# Side-chain substitutions in a nanobody designed against a DUF5615 protein

The target is a DUF5615 domain-containing protein from Acidobacteriota.

Target sequence: MRLLLDECVPKRLKQELLGHETKTVQDMGWAGITNGALLRLADGQFDALLTVDQGIEYQQNLSGLRIGVVVMRAPSNDVDDLRPLLPDVEQALAQVRPGEIAHV

Starting nanobody, numbered sequentially rather than by an antibody scheme: QVQLVESGGGLVQAGDSLRLACAASGITFSRYWMGWFRQAPGKEREYIARISRNGRSTYYADSVKGRYTISRDNAKNTAYLQMNSLKPEDTANYYCAAQRIVIDGGSEENVDYWGQGTQVTVSS

Structure prediction before any mutation:
């Protein structure tokens, strides 16, 4: 699927998500924008956003969007803390529907 | 073998409180979101509360918000549901659930393990 990695997700995780067409917010030139603006830009271009921003569920109404969101809840944003979640991330990506937020 | 064992159900009067417990074994408890569902006679099972792995994030259905509190003790591998100001419409079988992945607006489809249920009956 077309997967967007949020700004704070370590870029190195792209190599570990090989079943997807994965780009970062930085690759797209979208760094520094709000979550609402990011979701509107990504909608229609990406199938899912992978993020570490645990506040996104309280900030955004995803009704009507086609993009799904997967939130990683790890002890830190370090790649070594996020990597163990990747099997659950892959399962969440397969299950999340348009406009839904999944937590792993 | 994985087990989720609910306890604390029973017969109470309207306005009373109950505390349910869900003791988990056979899993690494701290890796699971814990949740509670209930099913009243003739109704669909309702997702009423969930709590994140570290206990910092909670969700409550509108039907119980403000009256119920979910909590967990990872050292004891136990989740709890404190139910206050109980009403006759809270009468149901209450089920503990464990999930690796939680989807907002969630459903039974993402539950990895279920408890057997504990009955709560609230009389007027």
């Amino acid at each position: 699927m077309r997967l967007l990695l949020d700004e704070c997700v370590p870029k190195r995780l792209k190599q570990e998500l090989l079943g997807h067409e994965t780009k970062t917010v930085q690759d797209m030139g979208w760094a520094g924008i709000t979550n609402g603006a990011l979701l509107r830009l990504a909608d229609g271009q990406f199938d899912a956003l992978l993020t570490v921003d645990q506040g996104i569920e309280y900030q955004q109404n995803l009704s009507g969007l086609r993009i799904g969101v997967v939130v990683m809840r790890a002890p830190s944003n370090d790649v070594d803390d996020l990597r163990p979640l990747l099997p659950d991330v892959e399962q969440a990506l397969a299950q999340v529907r348009p406009g839904e937020i999944a937590h792993v | 073998q994985v087990q989720l064992v609910e306890s604390g159900g029973g017969l109470v009067q309207a306005g009373d409180s109950l505390r349910l417990a869900c003791a988990a074994s056979g899993i690494t408890f701290s890796r699971y979101w814990m949740g509670w569902f209930r099913q009243a006679p003739g109704k669909e099972r309702e997702y009423i509360a969930r709590i994140s792995r570290n206990g910092r994030s909670t969700y409550y259905a509108d039907s119980v918000k403000g009256r119920y509190t979910i909590s967990r003790d990872n050292a004891k591998n136990t989740a709890y549901l404190q139910m206050n100001s109980l009403k006759p419409e809270d009468t149901a079988n209450y089920y503990c659930a464990a999930q690796r992945i939680v989807i907002d607006g969630g459903s039974e489809e993402n539950v990895d393990y279920w408890g057997q249920g504990t009955q709560v009956t609230v009389s007027s």

All structures and outcomes here are computational predictions, and none comes from an experiment.

## CDR3 along the target's helix and terminal strand

The first step is I101Y in CDR3, where the binder's isoleucine rests against target D88, Q91 and A92 in a helix and V104 in the terminal strand. With this substitution, the complex is predicted to form about as readily, so the starting sequence remains the working design. The tyrosine exchanges contact with target D88 for Q95, suggesting room for a ring but no clear benefit from it here.

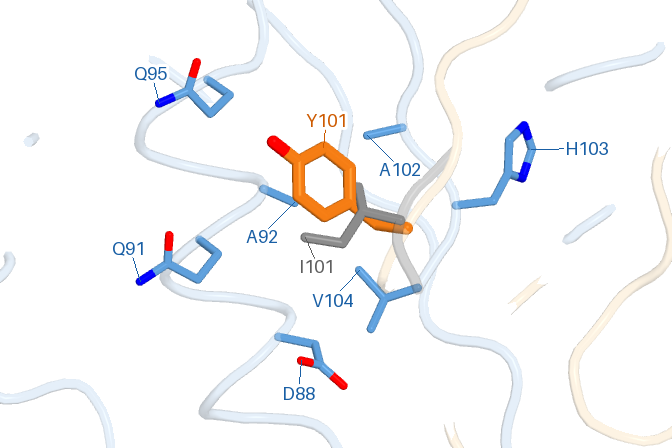
I101Y near target D88, Q91, A92 and V104, with the old side chain gray, the new one orange and target residues blue. Only one of the repeated predictions is pictured each time, with dashes for its possible hydrogen bonds; some don't hold up in repeat predictions, and the text doesn't count them.

In T58F+I103N, the CDR2 threonine has no stable target contact, whereas binder I103 lies against target Q95, E100 and A102. Introduced together, the substitutions greatly loosen predicted binding and are discarded. The variant cannot be placed reliably on the target. Replacing a packed hydrocarbon with a polar amide is a plausible cause, although F58 may also contribute.

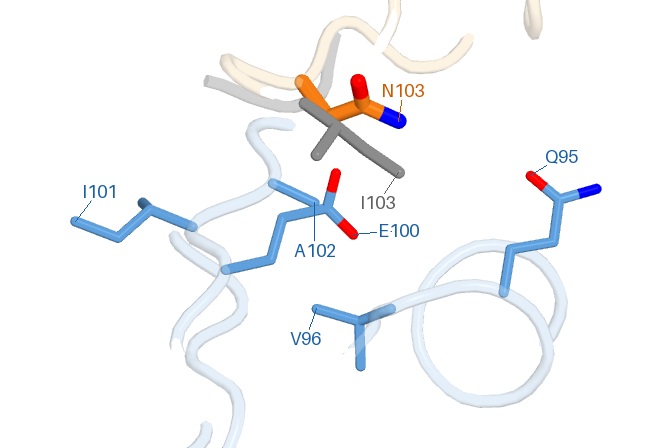
I103N beside target Q95, E100 and A102.

R100E reverses the charge of a CDR3 residue that forms a salt bridge with target D88. It makes the modelled interaction far weaker, and arginine stays. No dependable bound structure emerges, but an acid facing D88 would presumably turn attraction into repulsion.

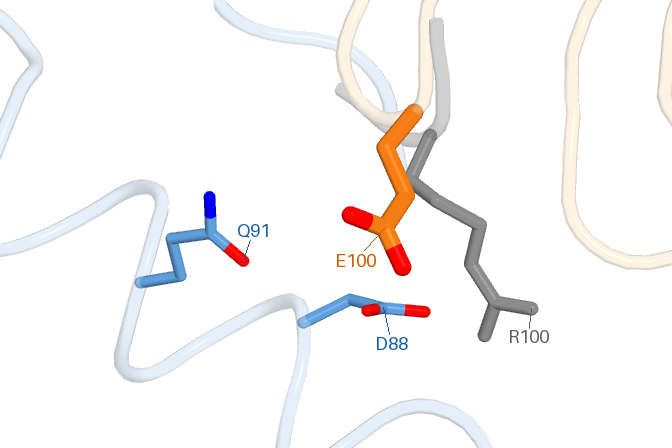
R100E with target D88 and Q91.

I101L moves the branch point of the binder side chain that touches target D88, Q91, A92 and V104. The complex is expected to form less readily, and the substitution is dropped. The binding geometry becomes uncertain, so contacts offer no explanation. Since leucine is similarly hydrophobic, shape probably matters.

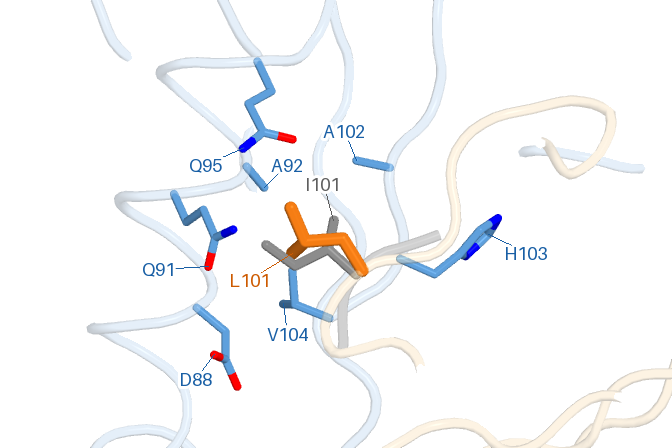
I101L among target D88, Q91, A92 and V104.

## CDR3 beside the target's loop

G106R adds a long, basic side chain at a CDR3 position with no persistent target contact. Predicted binding improves, and R106 enters the working design. The arginine forms a salt bridge with target E100, hydrogen-bonds to the backbone of Q95 and lies against the loop residue R97. These gains appear to outweigh the proximity of R97's positive charge.

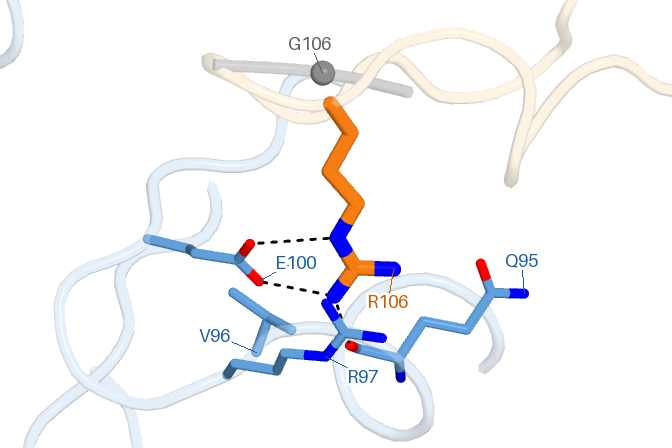
G106R with target Q95, R97 and E100.

R106H then replaces this partner of target Q95, R97 and E100 with a shorter, largely neutral ring. So edited, the nanobody is predicted to bind about as strongly, and R106 is retained. Histidine packs against and hydrogen-bonds to target E100, while binder E109 loses its salt bridge to target R97. Close polar contact with E100 may therefore serve without a full charge.

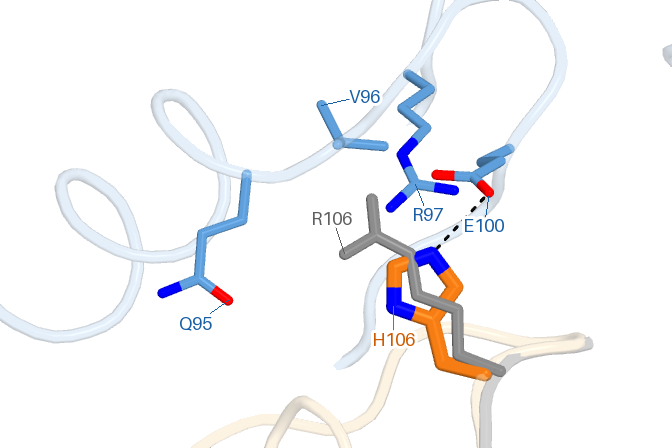
R106H with target Q95, R97 and E100.

## The CDR2 and CDR3 contact surfaces

The next step is N54D+I101Y. Binder N54, in CDR2, has no regular partner, and binder I101 touches the target's helix and V104. With both substitutions, the complex is predicted to form more readily, and both are carried forward. D54 makes a salt bridge with target R73, Y101 meets target Q91, A92 and V104, and binder W33 gains contact with V104, although binder N110 loses its hydrogen bond to target Q95. The earlier neutrality of I101Y points toward the new charge pair, but neither substitution is tested alone in this background.

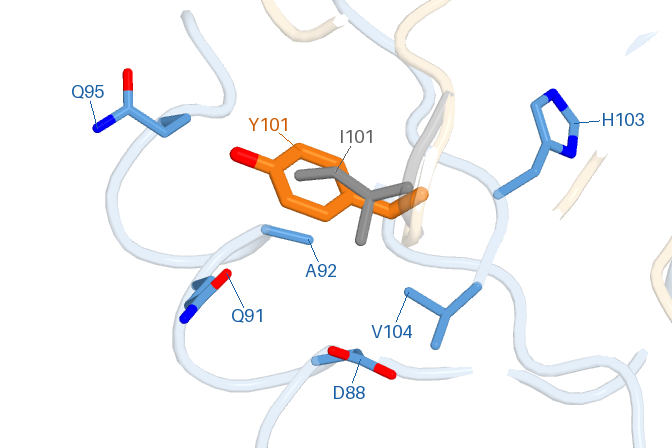
I101Y, from N54D+I101Y, beside target Q91, A92 and V104.

R50D alters a CDR2 arginine that only grazes target E57 and H103. In the working design it loosens predicted binding and is not kept. The aspartate finds no lasting partner, and binder R106 loses its contacts with target Q95 and R97. Another acid may be unwelcome near target E57, which already lies close to binder D104.

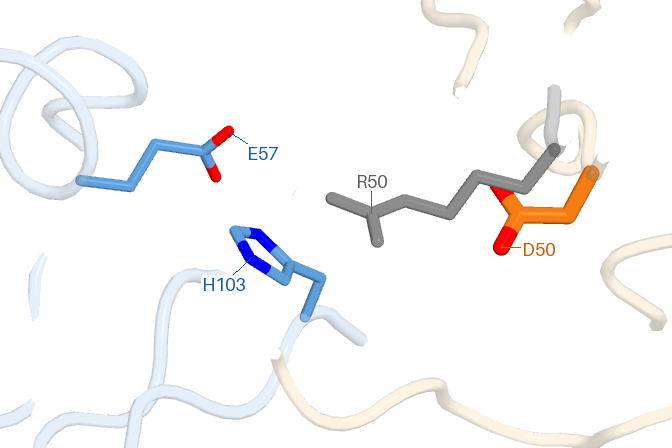
R50D near target E57 and H103.

Y101G removes the binder ring that covers target Q91, A92 and V104. The computed interaction becomes far weaker, so tyrosine remains. The variant has no well-defined placement; glycine probably leaves the patch uncovered and makes CDR3 more flexible.

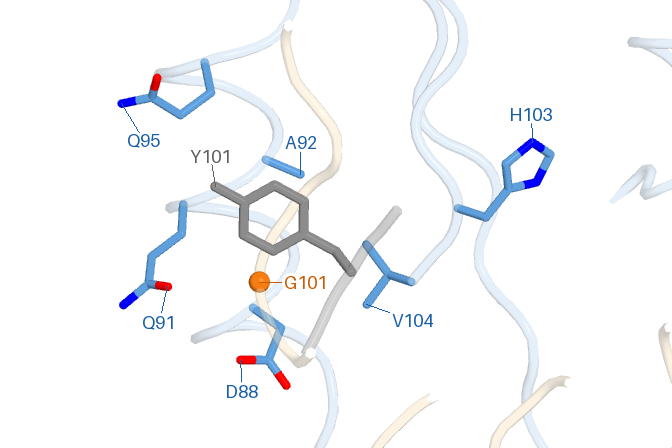
Y101G, overlaid on the earlier design's pose, with target Q91, A92 and V104.

Y101I+R106I changes both that ring and the arginine that engages target Q95, R97 and E100. The complex is expected to form much less readily, and the pair is rejected. Binder I101 still reaches target Q91, A92 and V104, but I106 only brushes R97 and E100, and binder W33 leaves V104. Lost polar bonds at position 106 are a likely contributor, though the two effects are not separated.

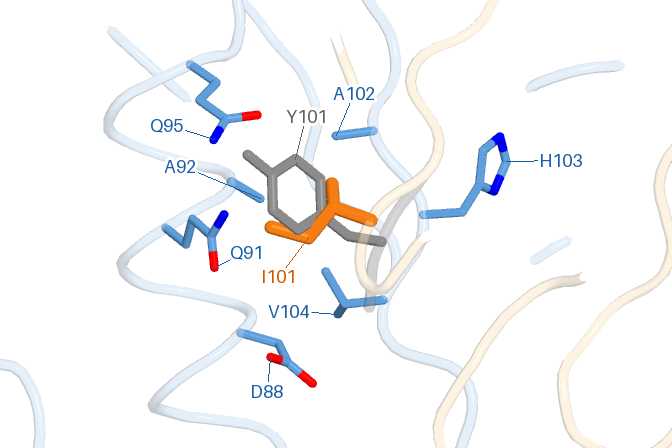
Y101I, from Y101I+R106I, with target Q91, A92 and V104.

Y101N puts a small amide where the tyrosine meets target Q91, A92 and V104. Predicted binding is greatly weakened, leaving the working design unchanged. Asparagine hydrogen-bonds to the backbone of target D88, but the nanobody shifts, and its W33, R53 and R100 each lose contacts. The new bond apparently cannot replace the bulk that seats the loop.

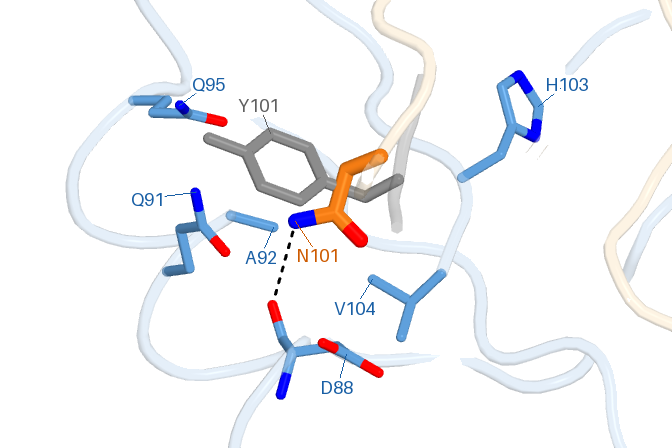
Y101N with target D88, Q91, A92 and V104.

R100W replaces the binder arginine that now both packs against target D88 and pairs with its charge. This variant is predicted to bind far less strongly and is set aside. Its bound arrangement is unresolved, but together with R100E, the result suggests a need for positive charge that bulk cannot meet.

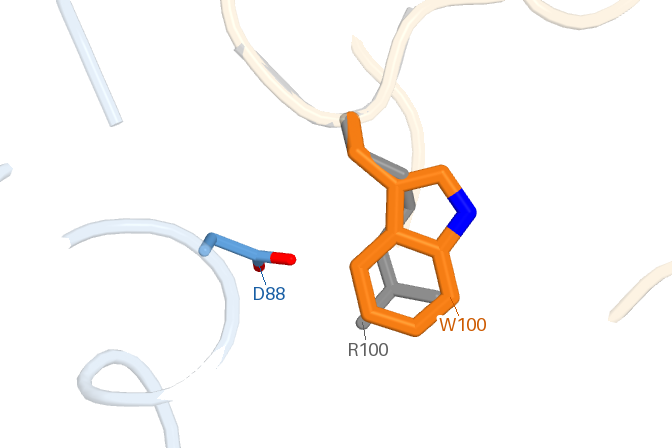
R100W beside target D88.

R106K conserves the charge of the binder residue that lies along target R97 and E100 and bonds to Q95. The complex is predicted to form less readily, so arginine is kept. Lysine preserves the salt bridge and backbone hydrogen bond but not the packing; binder W33 and E109 also lose target V104 and R97, respectively. Given the earlier tolerance of histidine, a flat polar group may matter more than charge alone.

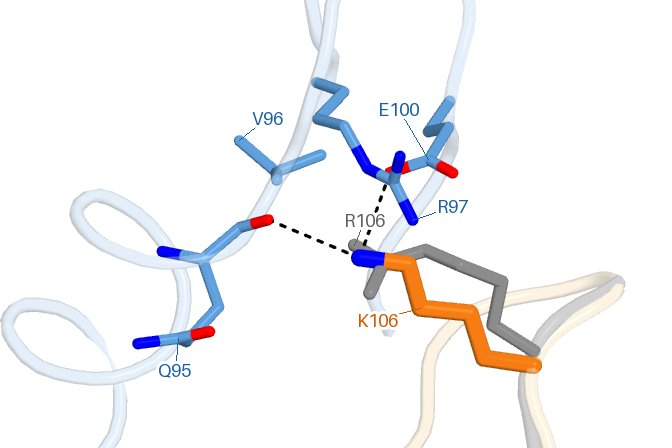
R106K with target Q95, R97 and E100.

Y101I+R106G restores the starting residues at the binder positions facing the target's helix and loop, leaving only N54D. The reversion sharply loosens modelled binding and is not adopted. Isoleucine keeps the tyrosine's partners, but glycine retains none of the arginine's, and binder W33 and R100 lose some packing. D54 alone seems unable to sustain the gains.

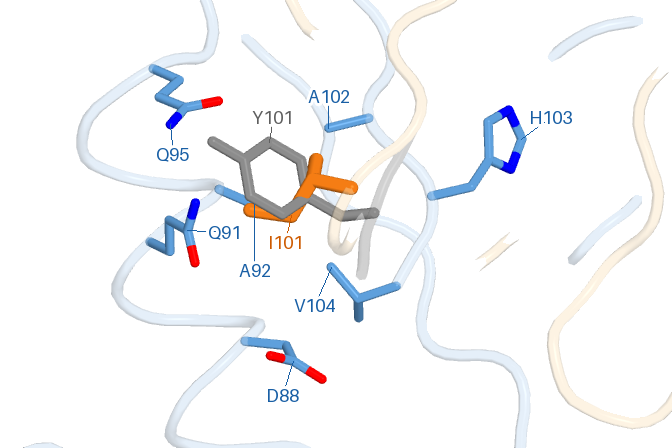
Y101I, from Y101I+R106G, with target Q91, A92 and V104.

## The interface rim and the helix patch

R56G removes a positive CDR2 side chain that sits close to target R73. It makes the predicted interaction stronger and joins the working design. Glycine hardly contacts R73, so the benefit probably comes from relieved repulsion, perhaps helped by greater backbone freedom.

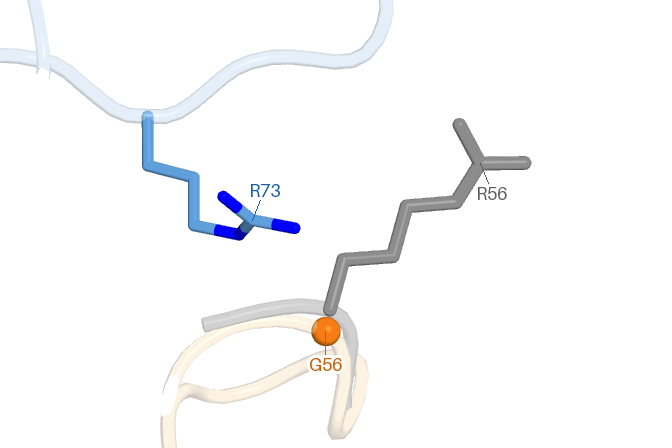
R56G beside target R73.

Y101N+E109D replaces the ring against target Q91, A92 and V104 and shortens the CDR3 acid paired with target R97. The complex is expected to form far less readily, and neither substitution is retained. N101 touches target A92 and bonds to the D88 backbone, while D109 scarcely reaches R97. Y101N was very costly alone and could explain the result; the share of E109D is unknown.

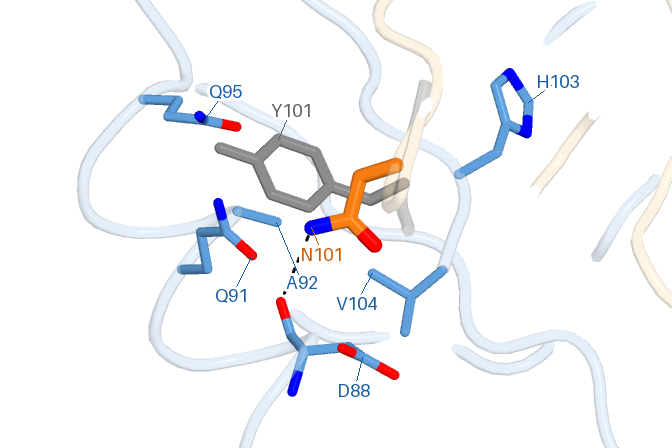
Y101N, from Y101N+E109D, with target D88, A92 and V104.

N110T changes a CDR3 residue that no longer contacts the target consistently. Predicted binding improves, and the substitution is kept. Threonine has no stable target partner either, and the salt bridge from binder E109 to target R97 disappears, so the contacts do not explain the gain.

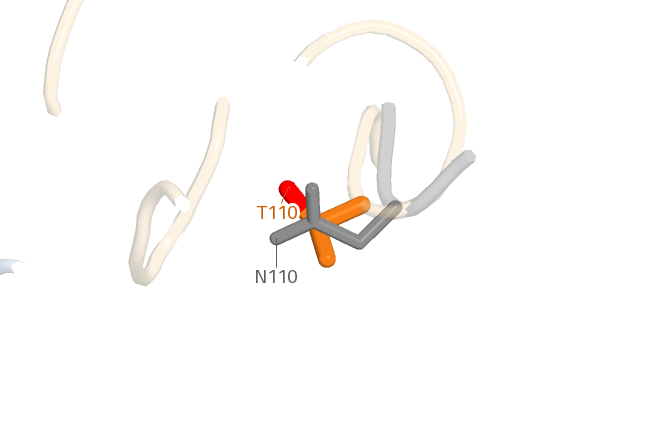
N110T, with no target residue near enough to be drawn.

## The interface as a whole

The best design carries N54D+R56G+I101Y+G106R+N110T. Its interface is modelled with confidence, and its predicted binding is far better than that of the starting nanobody.

Final sequence: QVQLVESGGGLVQAGDSLRLACAASGITFSRYWMGWFRQAPGKEREYIARISRDGGSTYYADSVKGRYTISRDNAKNTAYLQMNSLKPEDTANYYCAAQRYVIDGRSEETVDYWGQGTQVTVSS

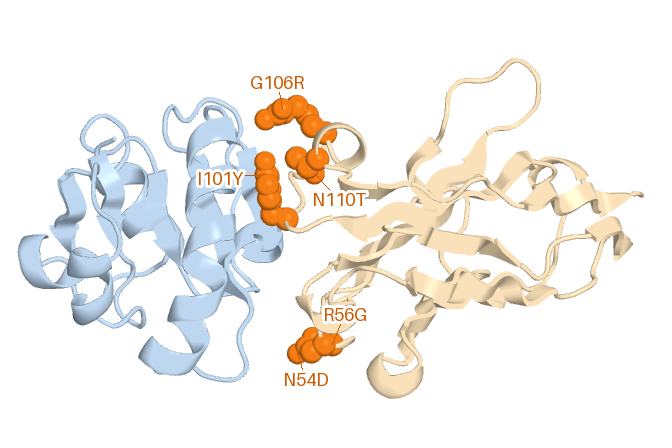
The final complex, with the target pale blue, the binder pale orange and side chains that differ from the start as orange spheres.

The predictions favor a CDR3 that pairs with the target's terminal strand, through backbone hydrogen bonds from binder V102 and D104 to target H103 and I101, respectively. Around this pairing, they favor arginine at binder position 100 opposite target D88, tyrosine or isoleucine at 101 against the helix, and probably a hydrophobic residue at 103. Position 106 is best served by a flat hydrogen-bonding group, arginine or histidine, directed at target E100.

Outside CDR3, binder W33 and R53 contact the target's strands, though neither is varied. The favored CDR2 keeps R50, which finally hydrogen-bonds to target H103, and approaches target R73 with an acid at 54 and glycine in place of arginine at 56. Threonine is also preferred at CDR3 position 110, for reasons that remain unclear. The predictions argue against acids at binder positions 50 and 100, tryptophan at 100, glycine, asparagine or leucine at 101, and lysine, glycine or probably isoleucine at 106.